The target is sulredoxin from Methanomassiliicoccales: MVKTVVCLTSEVLPGSMRSVEVIGRSVLVVNVEGTFYAIDGICSHGLADLSRGKLEGHILQCPRHEARFDVRNGKVLSGPVAIEGRAWDLRTYPVFVEKGCLTVDV

The starting binder is a nanobody (VHH): EVQLVESGGGVVQPGGSLRLSCAASGFTISSFNLYWYRQAAGIERELIASITTGGSTYYVDSVKGRFTISRDNSENTMYLQMNSLRAEDTGLYYCTALRFGTSGARLGDPTLYWGQGTLVTVSS

Predicted starting complex, target first:
Amino acid sequence: MVKTVVCLTSEVLPGSMRSVEVIGRSVLVVNVEGTFYAIDGICSHGLADLSRGKLEGHILQCPRHEARFDVRNGKVLSGPVAIEGRAWDLRTYPVFVEKGCLTVDV
Amino acid sequence: EVQLVESGGGVVQPGGSLRLSCAASGFTISSFNLYWYRQAAGIERELIASITTGGSTYYVDSVKGRFTISRDNSENTMYLQMNSLRAEDTGLYYCTALRFGTSGARLGDPTLYWGQGTLVTVSS
């Protein structure tokens, strides 16, 4: 496990997300109404960049085939539309806020 | 051309109320998260409130319970209702917008949608 400072809290506004790379792994940092979460940055279905998805509250919709995830726990809420296949739960990572910095434990 | 125009600032006594407006033109706010910032003299601009496309809100502790952010997509306008105003609320208030689904927390790009600012002075 590697604990890495990935950005400032001011760099991820409420309702928005930021893709970061930690030890070669794409990680998505998400701000849900002032609370930060970290999940895999690549959609489990189609390898889409989840930072380009639609975030409303804690629900993230993948931009490519609209699989939906709960960012607080990584759980798949619904699978992709319009094509075969399925999505599976995303990995989550511990997030820490220290002196305005965001740290993720990968 | 894309514009955000703040209005509603003014001089008010402590304990008073003001309602700020942020009117957008050149784009529709329905696809944007919206934010209010304030800047007191000699201090960096600080985020104070936000509202997402779906209506989820966030407030910093210093304004929570006193300020209410809202949006009216049909009027292409966001509002900030400010109640129980204090001297520390004095400052220049700005609105900005960030397209949903963007990694728009990137530093250096909030000026694309900054307004001109409206001055709020709370003095006895």

The site centres on target loops carrying Leu13 to Gly15 and Glu33 to Gly34, and a strand running from Lys54 to Glu56. The binder's Tyr35, Leu47 and Tyr58 gather around target Pro14, while its Thr52, Thr53 and Gly54, in the CDR2 loop, hydrogen-bond to target Glu56. Numbering is sequential along each chain and follows no antibody scheme.

Every structure and every verdict on binding here is computed rather than measured. Each mutant is built on and compared with the baseline, the best design so far, which changes only when a mutant beats it.

What does Phe100Ala do, removing a CDR3 ring that rests against target Lys54?

Prediction: Binding is expected to stay about the same, and the baseline stands. Ala100 has no lasting contact with the target, which suggests that the ring's packing contributes little.

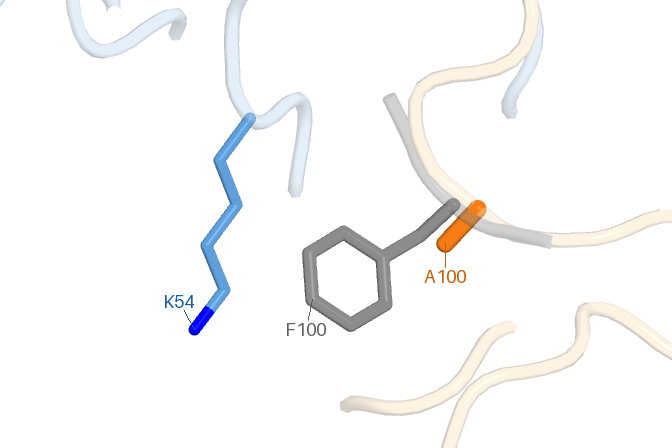
Phe100Ala beside target Lys54, with the old side chain in gray, the new one in orange and the target in blue. In every panel, a dashed line is a polar contact in that particular model; only those that persist from model to model count as bonds in the text.

In CDR3, Gly101 grazes target Ser51, Arg52 and Gly53, and Thr102 grazes target Met17. How does the bulkier Gly101Tyr/Thr102Met fare?

Prediction: It comes out far behind, with no reliable placement on the target. The loop may lack room for tyrosine or need glycine's flexibility, but the two swaps cannot be judged separately.

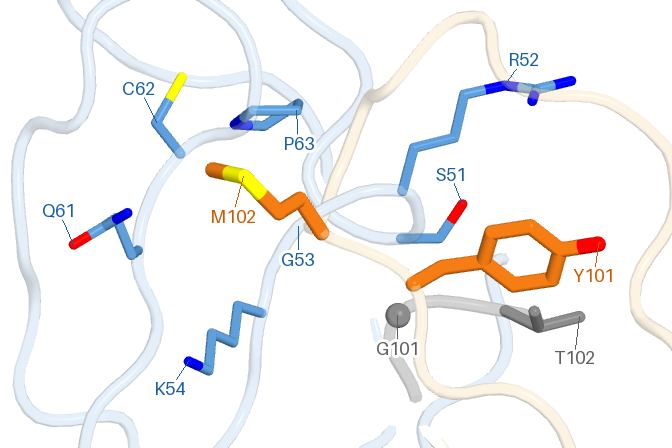
Gly101Tyr/Thr102Met overlaid on the baseline pose, near target Ser51 to Lys54 and Gln61 to Pro63.

Binder Thr52 hydrogen-bonds to target Glu56. What happens when Thr52Lys offers that acid a positive charge?

Prediction: The swap is predicted to diminish binding sharply, and no dependable pose emerges. Lysine is probably too long to stand in for a short hydroxyl side chain, even though the charges are complementary.

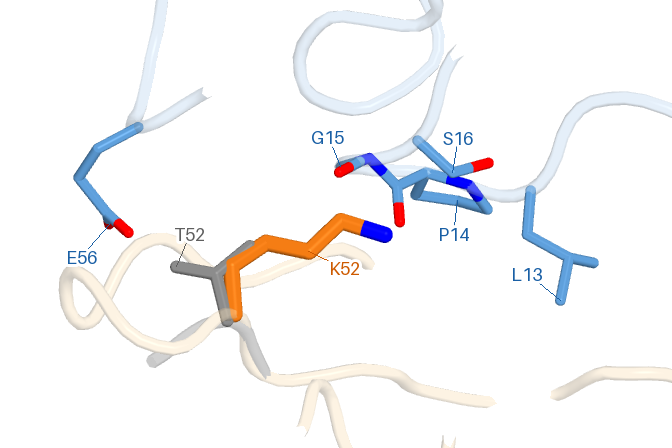
Thr52Lys overlaid on the baseline pose, with target Leu13 to Ser16 and Glu56.

Binder Thr53 also bonds to Glu56, while Ala105 in CDR3 brushes target Glu11, Val12 and Leu13. What follows from Thr53Val/Ala105Arg?

Prediction: The calculation disfavors the pair and leaves its position uncertain. Valine has threonine's shape without the hydroxyl, so a lost hydrogen bond is plausible, though the large arginine could also be responsible.

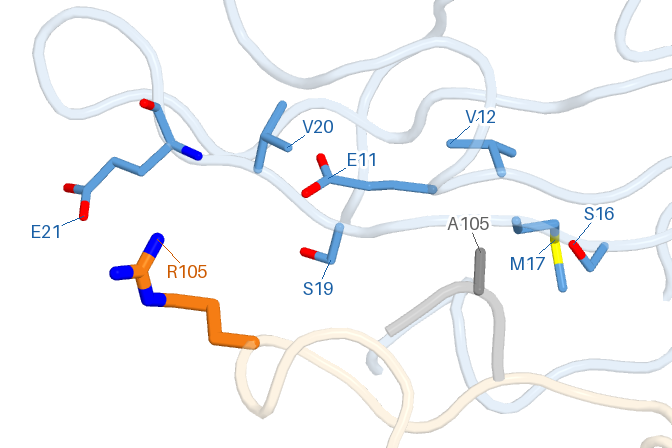
Ala105Arg overlaid on the baseline pose, near target Glu11, Val12, Ser16 and Met17.

Binder Ser56 hydrogen-bonds to target Glu33, and Ser103 lightly meets target Met17, Ser19 and Ser51. What if Ser56Asp/Ser103Glu makes both serines acidic?

Prediction: Affinity is expected to fall steeply, and the mutant has no trustworthy pose. Asp56 may repel Glu33, although its effect is not isolated from that of Glu103.

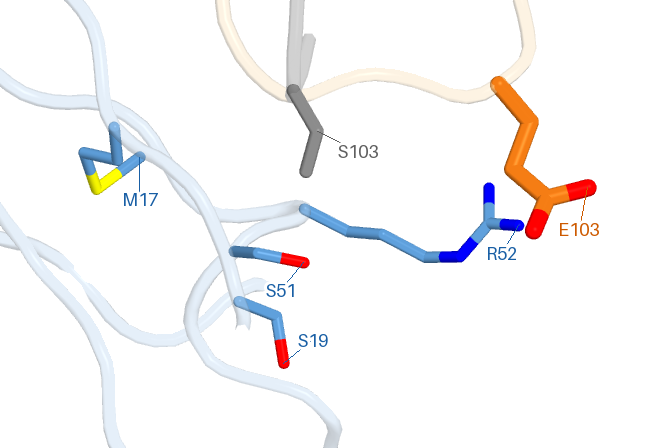
Ser103Glu overlaid on the baseline pose, with target Met17, Ser19, Ser51 and Arg52.

Leu107 in CDR3 makes no consistent contact with the target. Does Leu107Arg matter?

Prediction: It is strongly disfavored, and the binder cannot be placed with confidence. The contacts do not explain this. Perhaps leucine supports the shape of its own loop.

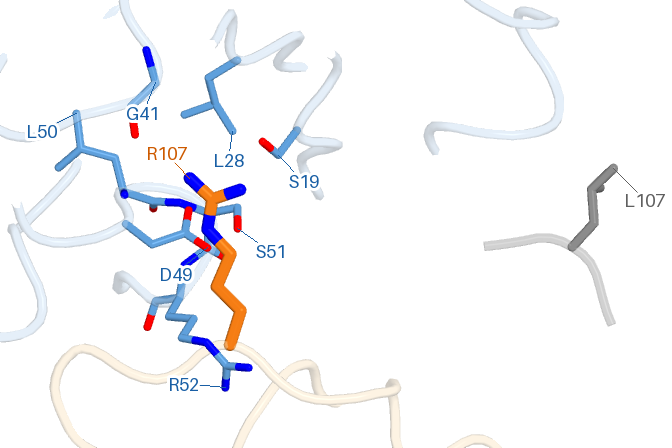
Leu107Arg overlaid on the baseline pose, near target Ser19 and Asp49 to Arg52.

Binder Ala105 only skims target Glu11 to Leu13. How does Ala105Gln, a longer and polar replacement, compare?

Prediction: This swap is expected to reduce affinity greatly. There is no reliable pose to inspect, but the loop may pass too close to the target here to accommodate a long side chain. That would also fit the earlier mutant containing Arg105.

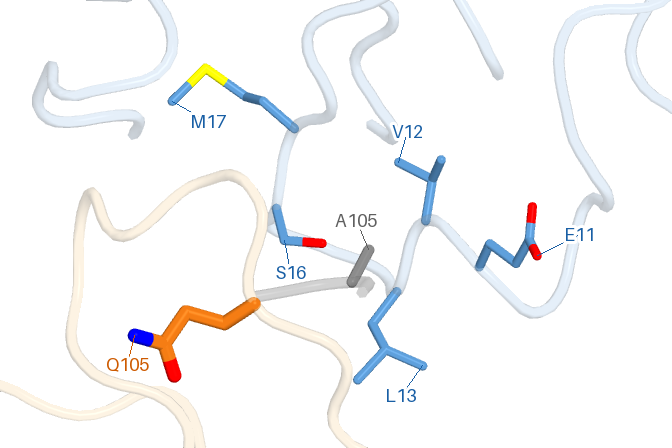
Ala105Gln overlaid on the baseline pose, with target Glu11 to Leu13, Ser16 and Met17.

The binder holds target Glu56 partly through Thr52 and the backbone of Gly54. What does Thr52Asn/Gly54Trp make of that arrangement?

Prediction: The mutant falls far behind, and its binding geometry is unresolved. Asparagine positions its polar atoms differently from threonine, and tryptophan could distort a glycine turn, so either might disturb the bonds to Glu56.

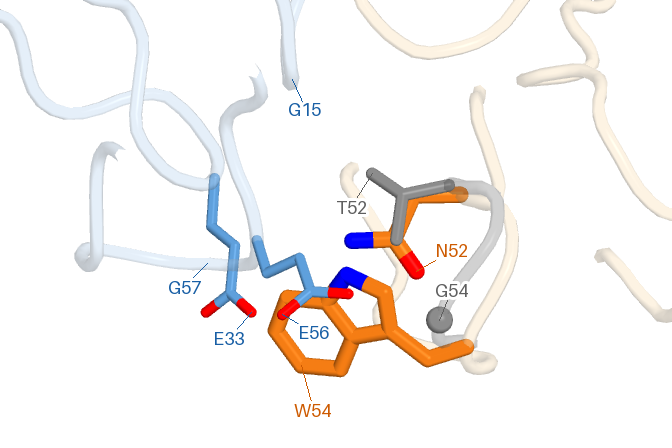
Thr52Asn/Gly54Trp with target Gly15, Glu33, Glu56 and Gly57.

The neighbouring binder residue, Gly55, has only glancing contact with target Glu56. What comes of Gly55Gln?

Prediction: The calculation sees little difference, so glycine stays. Gln55 remains at the fringe of Glu56, suggesting room for a side chain but little for it to engage.

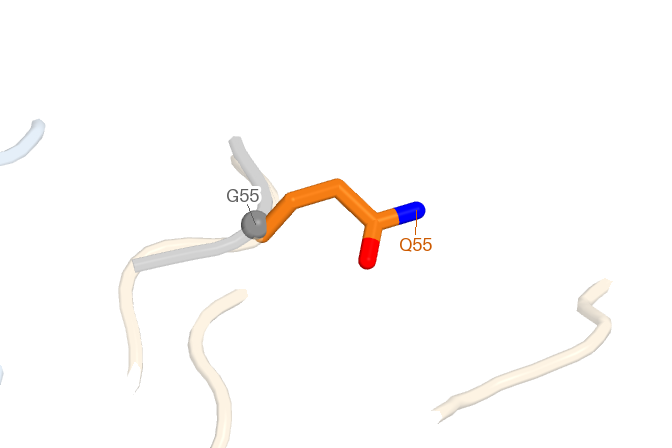
Gly55Gln, with no target residue close enough to be drawn.

Binder Thr102 just reaches target Met17. How does Thr102Val, trading a hydroxyl for a methyl, affect things?

Prediction: It comes out about level with the baseline and is not kept. Val102 touches Met17 just as faintly, so the hydroxyl seems dispensable and the extra hydrophobicity unrewarded.

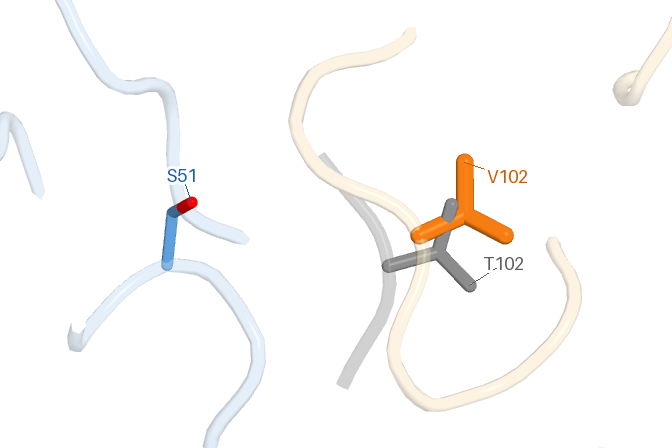
Thr102Val beside target Ser51.

Back at binder Phe100, which lies against target Lys54, what does the smaller hydrophobic side chain of Phe100Leu do?

Prediction: Binding is predicted to diminish markedly, with no convincing pose. Since alanine is tolerated, loss of the ring cannot be the whole reason. Leucine's branched shape may fit poorly, but the contacts leave this unexplained.

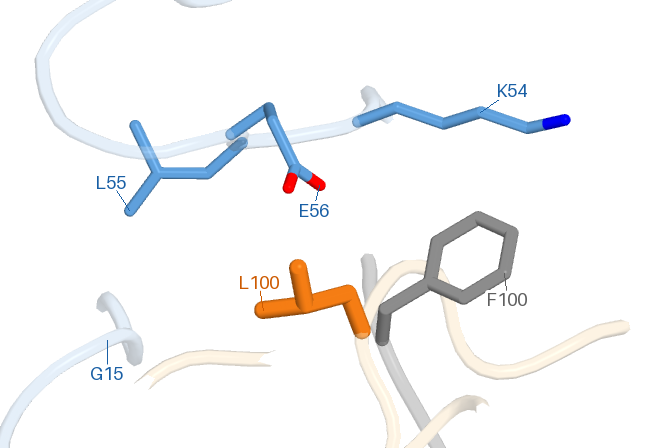
Phe100Leu with target Gly15 and Lys54 to Glu56.

Binder Gly55 skirts target Glu56, and Gly101 skirts target Ser51 to Gly53. What if Gly55Asn/Gly101Asp gives both glycines side chains?

Prediction: The calculation heavily disfavors this mutant and finds no secure placement. Position 55 tolerates glutamine, whereas both mutants that replace Gly101 fare badly. Suspicion therefore falls on Asp101, though it is not tested alone.

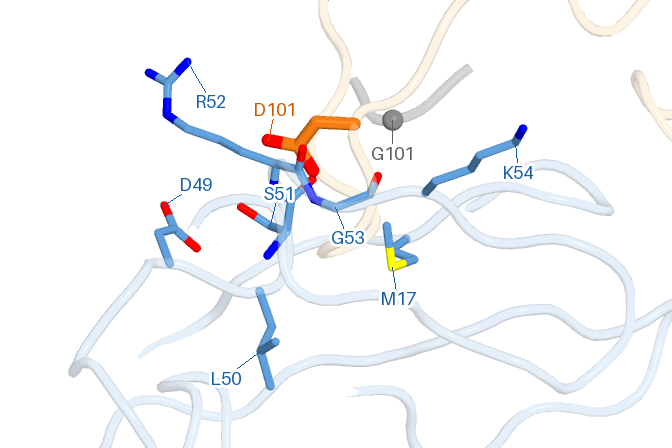
Gly101Asp overlaid on the baseline pose, near target Met17 and Asp49 to Lys54.

What happens when Phe100Gln replaces the binder's ring on target Lys54 with a polar amide?

Prediction: The swap is predicted to boost binding, and this mutant becomes the baseline. Gln100 hydrogen-bonds to the backbone of target Leu55. The side chains of phenylalanine, alanine and leucine cannot make that bond, so it is the likely source of the gain. Binder Arg106 also comes close to target Arg18, a potentially repulsive pairing.

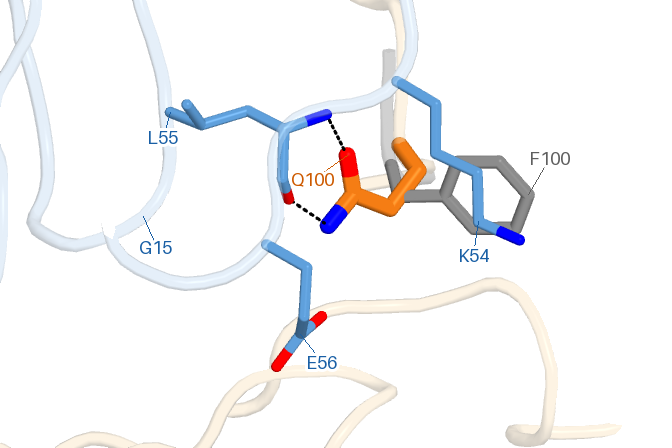
Phe100Gln with target Gly15, Lys54, Leu55 and Glu56.

In this baseline, binder Ser56 only brushes target Glu33, Glu56 and Gly57, and Thr102 brushes target Met17 and Arg52. Where does Ser56Leu/Thr102His land?

Prediction: It comes out ahead, and both swaps are carried forward. Leu56 settles against Glu33, while His102 makes only light contact with target Met17, Ser51 and Arg52. Glutamate has a hydrocarbon stem that leucine can cover, which may explain the gain, but neither swap can be credited alone.

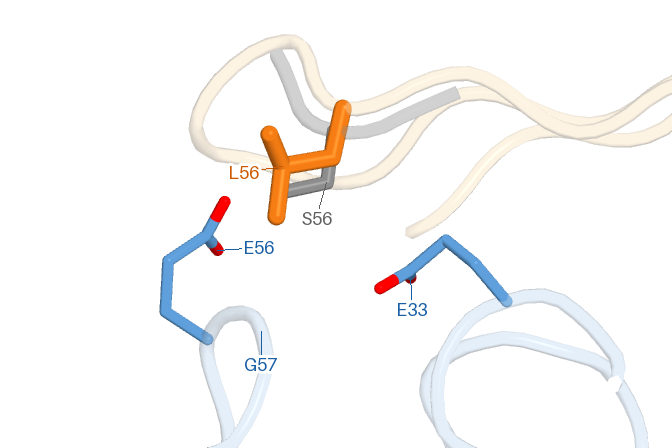
Ser56Leu with target Glu33, Glu56 and Gly57.

Binder Gly54 bonds to target Glu56 through its backbone. What difference does the single added methyl of Gly54Ala make?

Prediction: It is expected to reduce affinity, so glycine is retained. Ala54 has no stable target contact, and binder Thr52 loses its bond to Glu56 as well. The turn probably relies on a backbone shape that glycine adopts most easily.

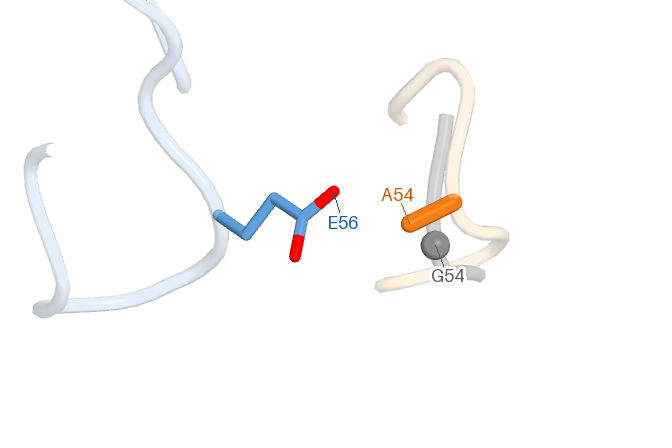
Gly54Ala beside target Glu56.

Thr111 in CDR3 has no persistent contact with the target. What results when Thr111Gly removes its side chain?

Prediction: The calculation favors the swap, and it joins the baseline. Gly111 does not engage the target either, but binder Asp109 gains a salt bridge with target Arg18. Added backbone freedom may let the loop bring those charges together.

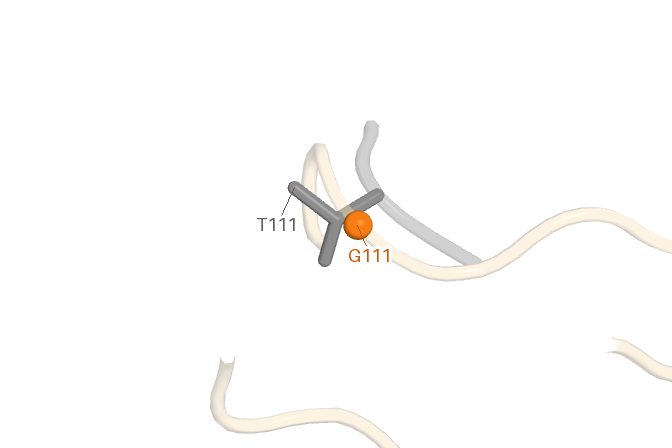
Thr111Gly, with no target residue near enough to appear.

Binder Gly54 still offers target Glu56 a backbone hydrogen bond. How does Gly54His, with a side chain able to form such bonds, compare?

Prediction: It comes out behind and is set aside. His54 both bonds to Glu56 and presses against it, yet binder Thr52 and Thr53 lose their bonds to that residue. As with alanine, replacing glycine appears to upset the surrounding network, and the new contact does not seem to repay the loss.

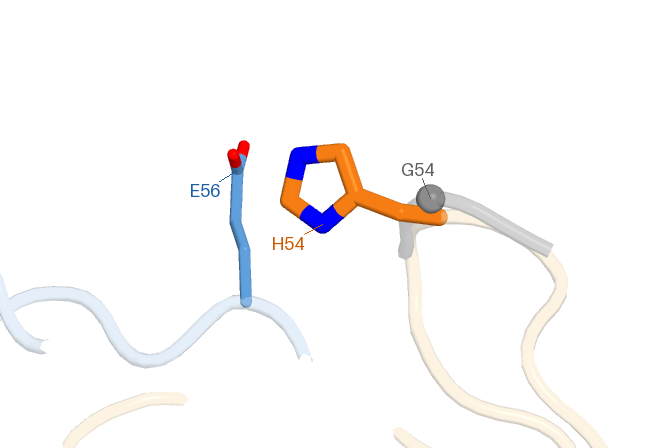
Gly54His beside target Glu56.

The best design overall carries Ser56Leu/Phe100Gln/Thr102His/Thr111Gly. It is predicted to bind far better than the starting nanobody, with moderate confidence in the modelled interface.

Its sequence is: EVQLVESGGGVVQPGGSLRLSCAASGFTISSFNLYWYRQAAGIERELIASITTGGLTYYVDSVKGRFTISRDNSENTMYLQMNSLRAEDTGLYYCTALRQGHSGARLGDPGLYWGQGTLVTVSS

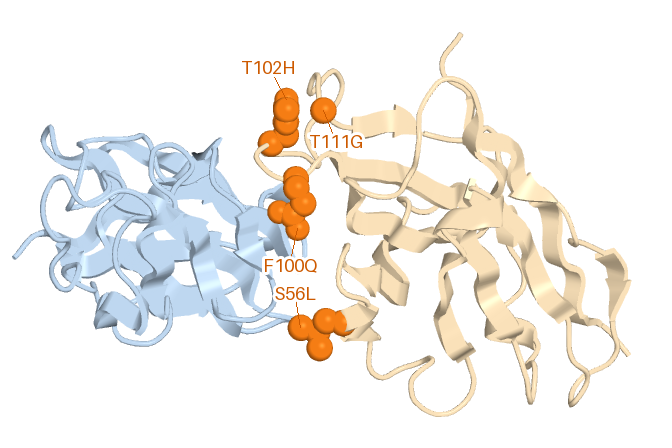
The final complex, with the target in pale blue, the binder in pale orange and the side chains that differ from the start as orange spheres.

The predictions favor a binder that surrounds target Pro14 with aromatic and hydrophobic side chains and meets target Glu56 with short hydrogen-bond donors. Binder Tyr35, Leu47 and Tyr58 do the first job, beside a bond from Asn33 to the backbone of target Gly15, although none of these four is varied here. Binder Thr52, Thr53 and the backbone of Gly54 do the second. Nearby, leucine at binder position 56 rests on target Glu33 and is favored together with His102.

In CDR3, the calculation prefers an amide at position 100 that reaches the backbone of target Leu55, and glycine at 111. In the final model, binder Ser103 bonds to the backbone of target Met17, Gly104 bonds to target Arg18, and the small Ala105 nestles against target Glu11 and Leu13. Salt bridges join binder Arg106 to Glu11 and binder Asp109 to Arg18, although Arg106 remains near the like charge of Arg18.

The predictions argue against lysine at binder position 52, side chains at 54, leucine at 100, long side chains at 105 and arginine at 107. With less certainty, because the evidence comes from paired swaps, they also discourage removing the hydroxyl at 53, placing acids at 56 and 103, and replacing Gly101.